How does a small helical protein hold on to a surface that is partly greasy and partly charged? The target here is a thiamine-binding protein domain-containing protein. Its site combines strands rich in nonpolar side chains, a short loop with backbone available for hydrogen bonds, and a helix bearing carboxylates. Every structure and outcome that follows is computed, not measured.

Target sequence: MPSFRATIQITGLRPGHAPEEVMDMAVAAVGASHVVEANQLDIVAGIPRITVRFMVVASEYDAENQFARNAAVSMAHGVNMVATTGALRTFRRSAGKWLTV

Starting binder, 92 residues: NNAPLTAAEEEEAGKELAELVSDFMGEKRKEVLALLKKEKKVTSKVMRRIAIIMKAKFREKYPDFFKKISREPLLPLFLDLLLYMEVKKMAQ

Co-folded model of the target and the binder:
Amino acid sequence: MPSFRATIQITGLRPGHAPEEVMDMAVAAVGASHVVEANQLDIVAGIPRITVRFMVVASEYDAENQFARNAAVSMAHGVNMVATTGALRTFRRSAGKWLTV
Amino acid sequence: NNAPLTAAEEEEAGKELAELVSDFMGEKRKEVLALLKKEKKVTSKVMRRIAIIMKAKFREKYPDFFKKISREPLLPLFLDLLLYMEVKKMAQ
């Protein structure tokens, strides 16, 4: 099964929401359709960033990439219910590197 | 100093914050595990309460650094996220 990462910048919490909801929502949104392998938190250019690593069921290369992009959009939609967000990116694990898809 | 950090200073402070939280939570590991063991069920709210306790202790240990990051727009959020994730990692 090919492996992907979805990353999203976090720019704030919406009123009435707490920090634990952000990562939990991100993992749950991707996990609804795909196996979540890991999650990470870092900061890039002063902006917190959440990463969810997940697997997509093997099929055609372009179809796999589209499933991963759809999962990243679902993650962003879910996270946006509890937080304000910035850049959303999707990467495919290929030959030891993460390629933007 | 009332001026916000420059972009380079904010980036470095964010990296330092992540390193300090990691070291600090390593020191607090036994205390966090003891707090988790007292709970019948480890929920997100339990882990958040523990993260709040650890935040107060972090402020006590690094008061000047805590003050510096508290004036920034996103570093307080990053601290909250870091502490929660460390508690969650220990609970798994």

In the starting model, the binder's helix 4 lies across the target's strands and helix, helix 2 faces the acidic residues, and helix 1 meets the loop. Every mutation is made in the binder and judged against the working design, the best one so far.

## Design 1: reversing a charge

Arg48, on the binder's helix 2, forms a salt bridge with the target's Glu20. What does Arg48→Glu do?

Prediction: The design underperforms in silico. Glu48 still lies against Glu20, and repulsion between the two carboxylates is the likely cost.

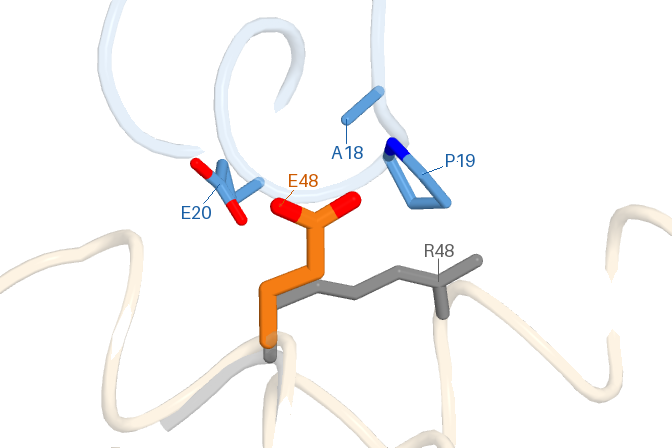
Arg48→Glu beside target Ala18, Pro19 and Glu20, with the old side chain gray, the new one orange and the target blue. In every panel, a dashed line is a polar contact in that particular model; the text goes by what most predictions agree on, which may be fewer bonds.

## Design 2: a ring on helix 2

Suppose Arg48→Tyr replaces that salt bridge, while Leu75→Ala shortens a helix 4 residue that grazes the target's Ile43?

Prediction: Binding is weaker in the model. Tyr48 rests on target Ala18, Pro19 and Glu20 without a charge pair, and Ala75 has no lasting contact. Either mutation could be responsible.

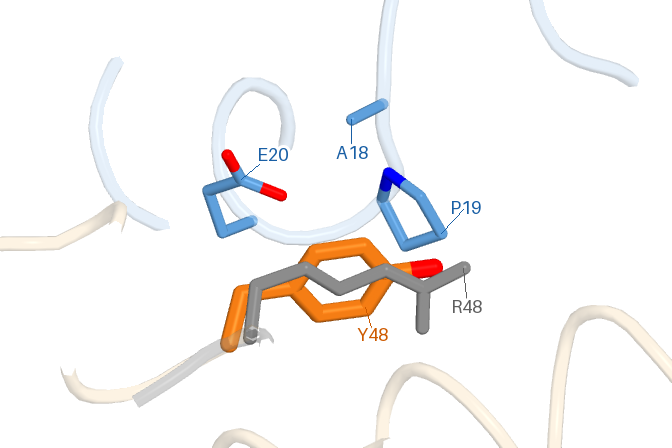
Arg48→Tyr with target Ala18, Pro19 and Glu20.

## Design 3: away from the interface

The binder's Ala13, on helix 1, makes no consistent contact with the target. Does Ala13→Val matter?

Prediction: It outperforms in silico and becomes the working design. Val13 also stays clear of the target, but the binder's Glu11 now packs against target Val44 and Ala45. The added bulk may subtly reposition helix 1.

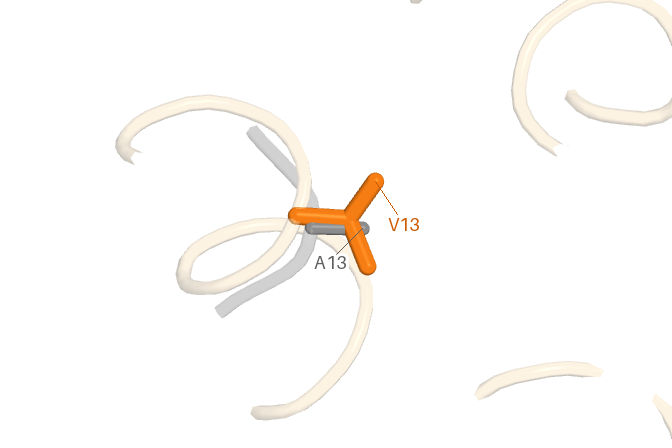
Ala13→Val, with no target residue close enough to draw.

## Design 4: aliphatic replacements

On helix 4, Phe78 covers the target's Leu41, Asp42, Ile43 and Pro48, and Met85 touches its Met23, Gln40 and Leu41. Can Phe78→Leu and Met85→Ile serve instead?

Prediction: Predicted binding is much weaker. Leu78 no longer reaches Asp42, and Ile85 loses Gln40. Shorter side chains probably cover the strand less well, though their effects cannot be separated here.

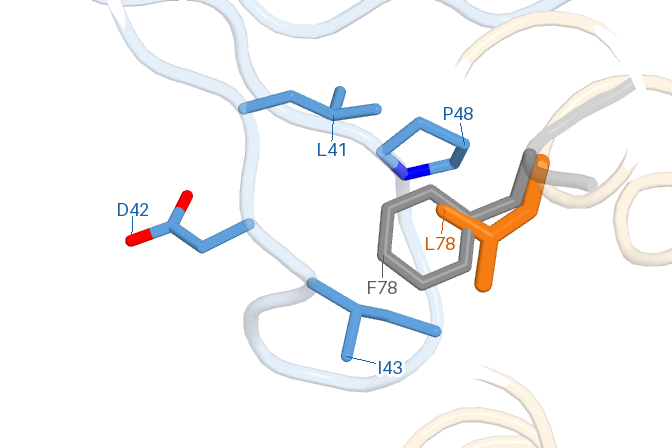
Phe78→Leu with target Leu41, Asp42, Ile43 and Pro48.

## Design 5: beside the loop

Glu10, on the binder's helix 1, only brushes the target's Gly46. What follows from Glu10→Ala?

Prediction: By the model, this design is more likely to bind, and it takes over as the working design. Ala10 itself hardly touches the target. However, binder Ala7 now packs on target Ala45 and makes a backbone hydrogen bond with Gly46, while binder Glu11 reaches target Ile43. Trimming the side chain seems to let the helix settle against the loop.

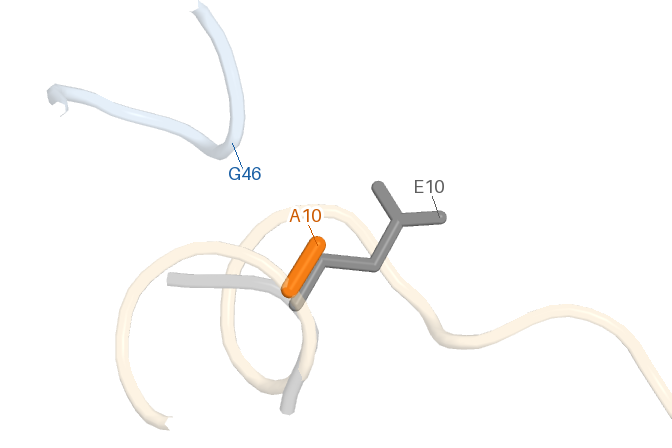
Glu10→Ala next to target Gly46.

## Design 6: an indole on helix 1

With the binder's Ala7 against target Ala45 and Gly46, how does Ala7→Trp fare?

Prediction: It underperforms in silico. Trp7 still touches Ala45, but the backbone hydrogen bond to Gly46 disappears, perhaps because the indole holds the chains apart.

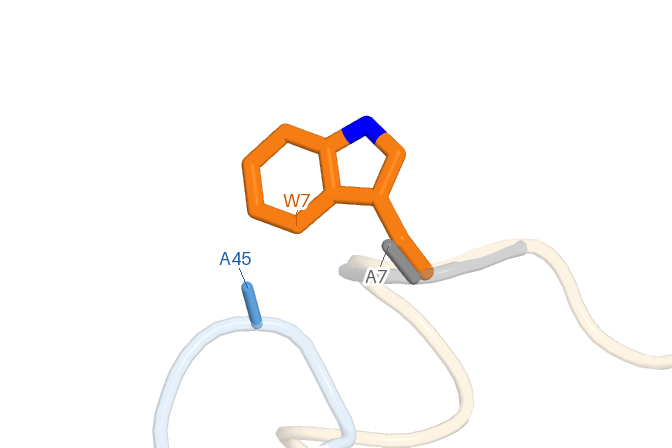
Ala7→Trp next to target Ala45.

## Design 7: branching near the backbone

Leu74, in a binder loop, contacts the target's Thr11, Ile47 and Pro48, while Leu82, on helix 4, contacts its Leu41. What about Leu74→Val with Leu82→Ile?

Prediction: The model finds binding less likely. Ile82 keeps Leu41, but Val74 loses Ile47, and binder Ala7 leaves the target's loop. Valine's shorter reach is a plausible cause, though it is not tested alone.

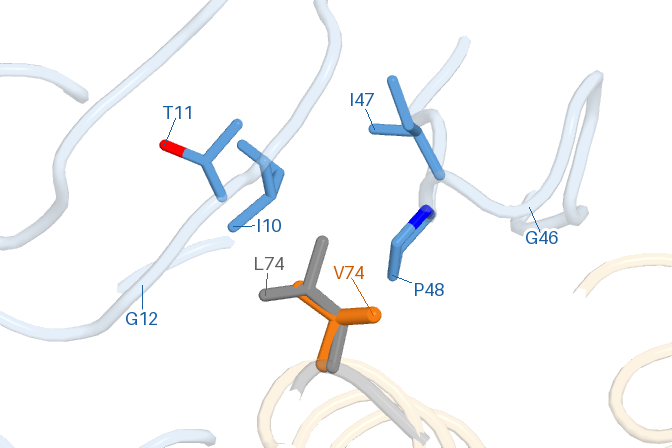
Leu74→Val among target Ile10, Thr11, Gly12, Gly46, Ile47 and Pro48.

## Design 8: isoleucine on the strand

The binder's Phe78 spans target Leu41 to Ile43, plus Pro48. Is Phe78→Ile, on its own, an adequate substitute?

Prediction: It underperforms by a wide margin in silico. Ile78 loses Leu41 and Asp42, and binder Ala7 loses its loop contacts. Being hydrophobic is apparently not enough, as this patch seems to suit a broad, flat side chain.

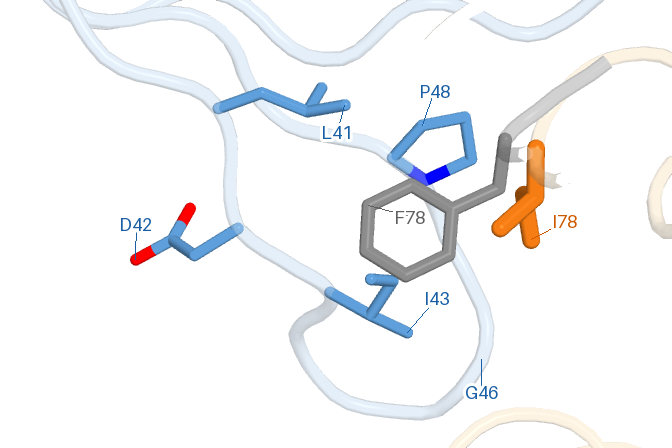
Phe78→Ile with target Leu41, Asp42, Ile43, Gly46 and Pro48.

## Design 9: filling in a glycine

Gly14, on the binder's helix 1, just grazes the target's Ile43. What happens with Gly14→Leu?

Prediction: Binding is far less likely by the model, which cannot place the binder with confidence. There may be no room for leucine, but no reliable contacts are available to confirm this.

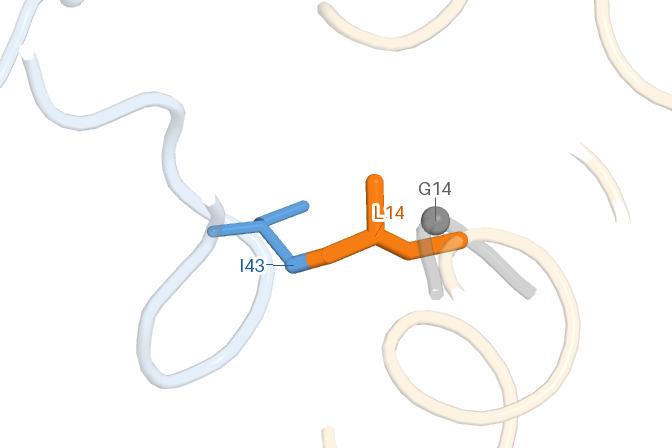
Gly14→Leu next to target Ile43.

## Design 10: added aromatic surface

Binder Arg48 now touches target Ala18 as well as pairing with Glu20, and binder Leu82 sits on target Leu41. How do Arg48→Trp and Leu82→Phe perform?

Prediction: Predicted binding weakens. Trp48 lies on target Pro19 and Glu20, and Phe82 keeps Leu41. The salt bridge goes, as do the hydrogen bonds from binder Ser44 to target Asp24 and binder Ala7 to target Gly46. The added bulk may disturb the fit.

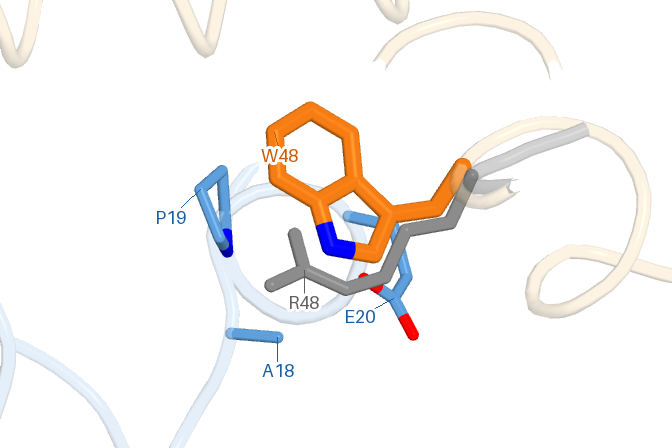
Arg48→Trp with target Ala18, Pro19 and Glu20.

## Design 11: shorter, branched side chains

Take Arg48→Ile, at the salt bridge to target Glu20, with Leu77→Val, where helix 4 rests on target Gly12. What results?

Prediction: The pair falls far behind the working design in silico. Ile48 touches only Glu20, Val77 shifts to target Leu13, and helix 1 loses some packing. Both new residues favor helices less than the old ones, which may contribute.

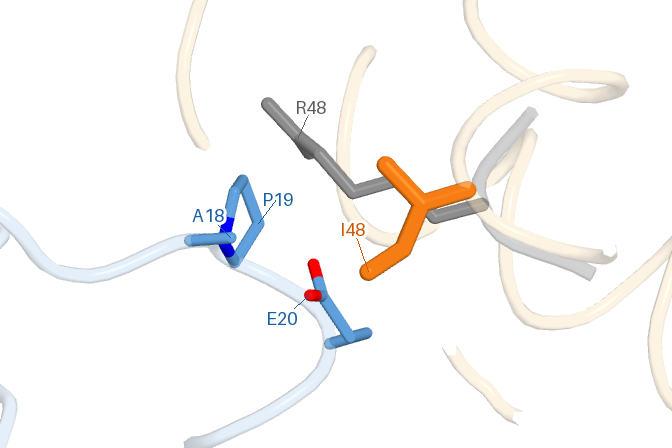
Arg48→Ile with target Ala18, Pro19 and Glu20.

## Design 12: a charge on the strand

Binder Leu74 and Phe78 flank the target's Pro48, touching its Ile47 and Ile43 respectively. What do Leu74→Ile and Phe78→Arg do?

Prediction: Modelled binding is much weaker, and no dependable arrangement of the complex emerges. Burying a charge on a largely nonpolar patch is probably costly, although Ile74 may share the blame.

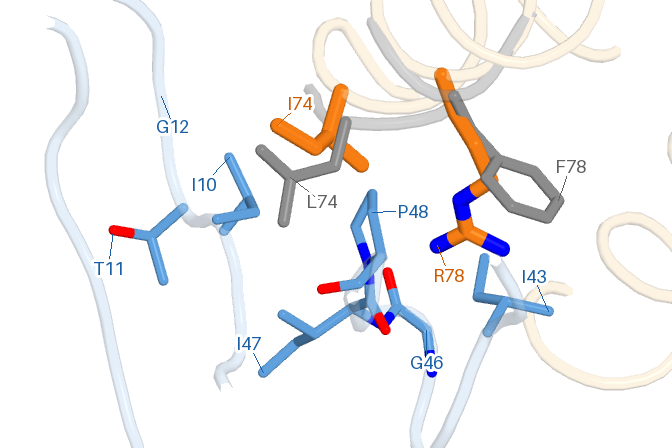
Phe78→Arg and Leu74→Ile, laid onto the earlier design's pose, with target residues including Thr11, Ile43, Ile47 and Pro48.

## Design 13: a larger ring

Lys15, on helix 1, lightly touches the target's Ile43, part of the patch under binder Phe78. How does Lys15→Leu with Phe78→Trp compare?

Prediction: This design is much less likely to bind, by the model. Leu15 packs on Ile43 and Trp78 keeps the ring's partners, yet binder Ala7 and Ser44 lose their hydrogen bonds to the target. Either mutation might be prying the interface open.

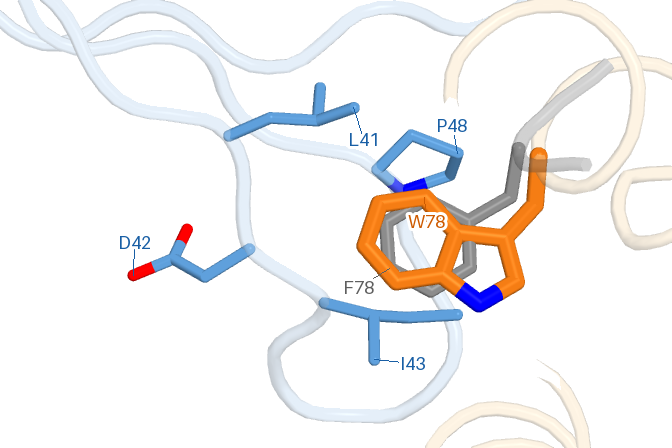
Phe78→Trp with target Leu41, Asp42, Ile43 and Pro48.

## Design 14: alanine and proline

Binder Glu11 lies along target Ile43, Val44 and Ala45, hydrogen bonding to the Ala45 backbone, and binder Arg48 pairs with target Glu20. What of Glu11→Ala with Arg48→Pro?

Prediction: Binding is predicted to be weaker. Ala11 retains only packing on Ala45, and Pro48 in the binder touches Glu20 without a salt bridge. The lost hydrogen bond could be the cause, as could proline straining helix 2.

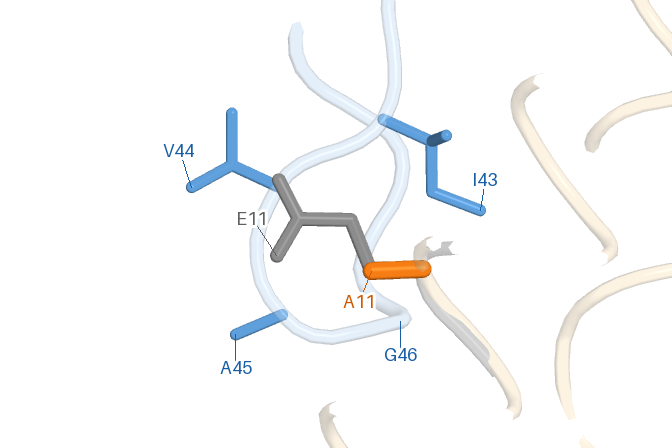
Glu11→Ala with target Ile43, Val44, Ala45 and Gly46.

## Design 15: glycine and tyrosine

Arg48→Gly removes the side chain paired with target Glu20, and Phe78→Tyr adds a hydroxyl to the ring over target Leu41 to Ile43. What is the net effect?

Prediction: The combination outperforms in silico and is the new working design. Tyr78 keeps all of phenylalanine's partners, while Gly48 scarcely meets Glu20. The contacts do not explain the gain, and neither mutation can take sole credit. The salt bridge is evidently dispensable in this setting.

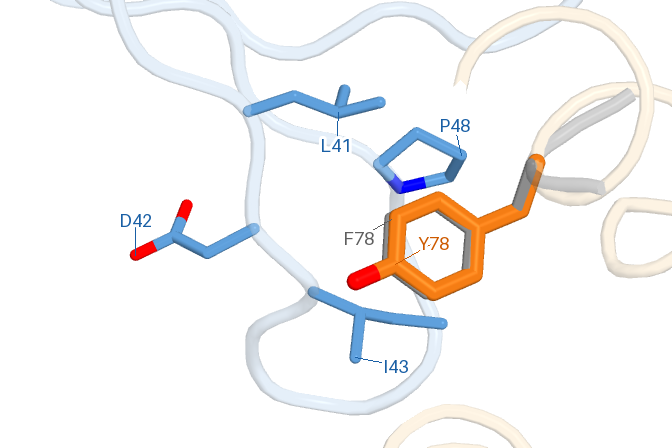
Phe78→Tyr with target Leu41, Asp42, Ile43 and Pro48.

## Design 16: conservative exchanges

On helix 4, Leu82 touches target Leu41, and Lys88 forms a salt bridge with target Asp24. Do Leu82→Ile and Lys88→Arg change anything?

Prediction: Predicted binding is about the same, so the working design stands. Ile82 keeps Leu41, and Arg88 keeps the salt bridge while adding a hydrogen bond to target Asn39. Extra contacts need not bring an advantage.

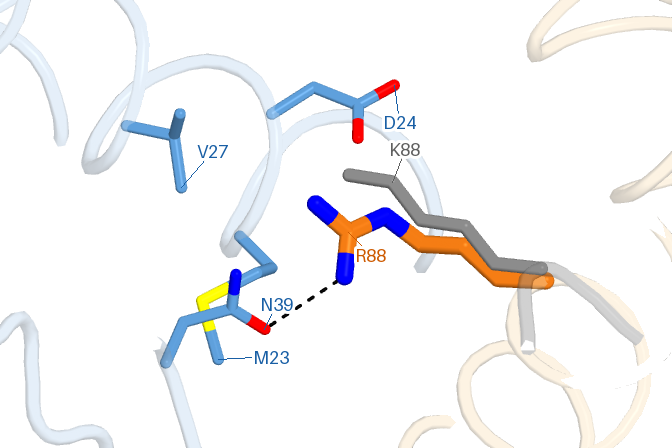
Lys88→Arg with target Met23, Asp24, Val27 and Asn39.

## Design 17: a neutral amide

What if Lys88→Asn takes away the binder's charge partner for target Asp24?

Prediction: The design performs comparably in silico and is not carried forward. Asn88 makes no steady contact with the target. The salt bridge probably contributes little, perhaps because water competes for both charges.

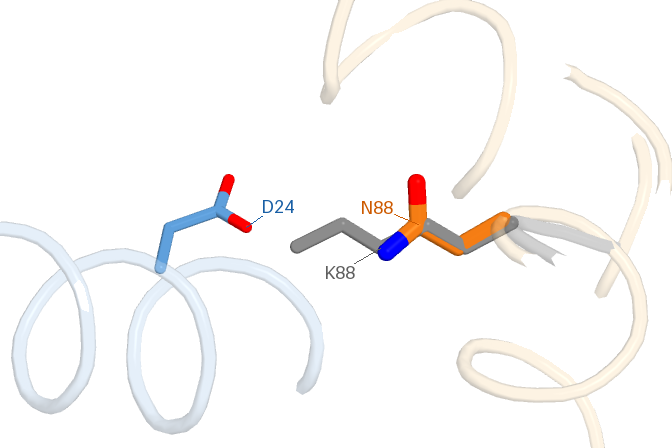
Lys88→Asn near target Asp24.

## What this target asks of a binder

Design 15 is the best overall, carrying Glu10→Ala, Ala13→Val, Arg48→Gly and Phe78→Tyr. It far outperforms the start in silico, and its interface is modelled with confidence.

Its sequence: NNAPLTAAEAEEVGKELAELVSDFMGEKRKEVLALLKKEKKVTSKVMGRIAIIMKAKFREKYPDFFKKISREPLLPLYLDLLLYMEVKKMAQ

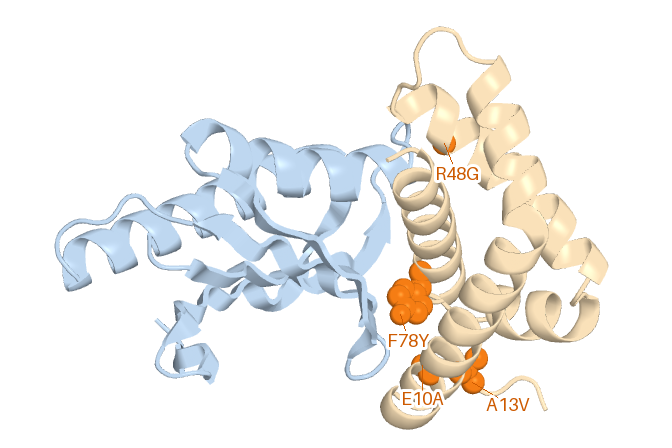
The whole final complex, with the target pale blue, the binder pale orange and side chains that differ from the start as orange spheres.

The predictions favor tyrosine or phenylalanine at binder position 78, over the target's Leu41, Asp42, Ile43 and Pro48. Isoleucine there does badly, as do paired mutations that include leucine, tryptophan or arginine. Around this ring, binder Leu74, Leu77, Leu81, Leu82 and Met85 supply nonpolar packing.

On helix 1, the model prefers small residues at positions 7, 10 and 14, with valine at 13 and Glu11 retained to hydrogen bond with the target's loop. Bulk at 7 or 14 is best avoided.

At the target's acidic helix, binder Ser44 and Tyr84 hydrogen bond to Asp24, though neither is tested by mutation. Salt bridges from positions 48 and 88 appear optional, but the predictions disfavor a negative charge facing target Glu20.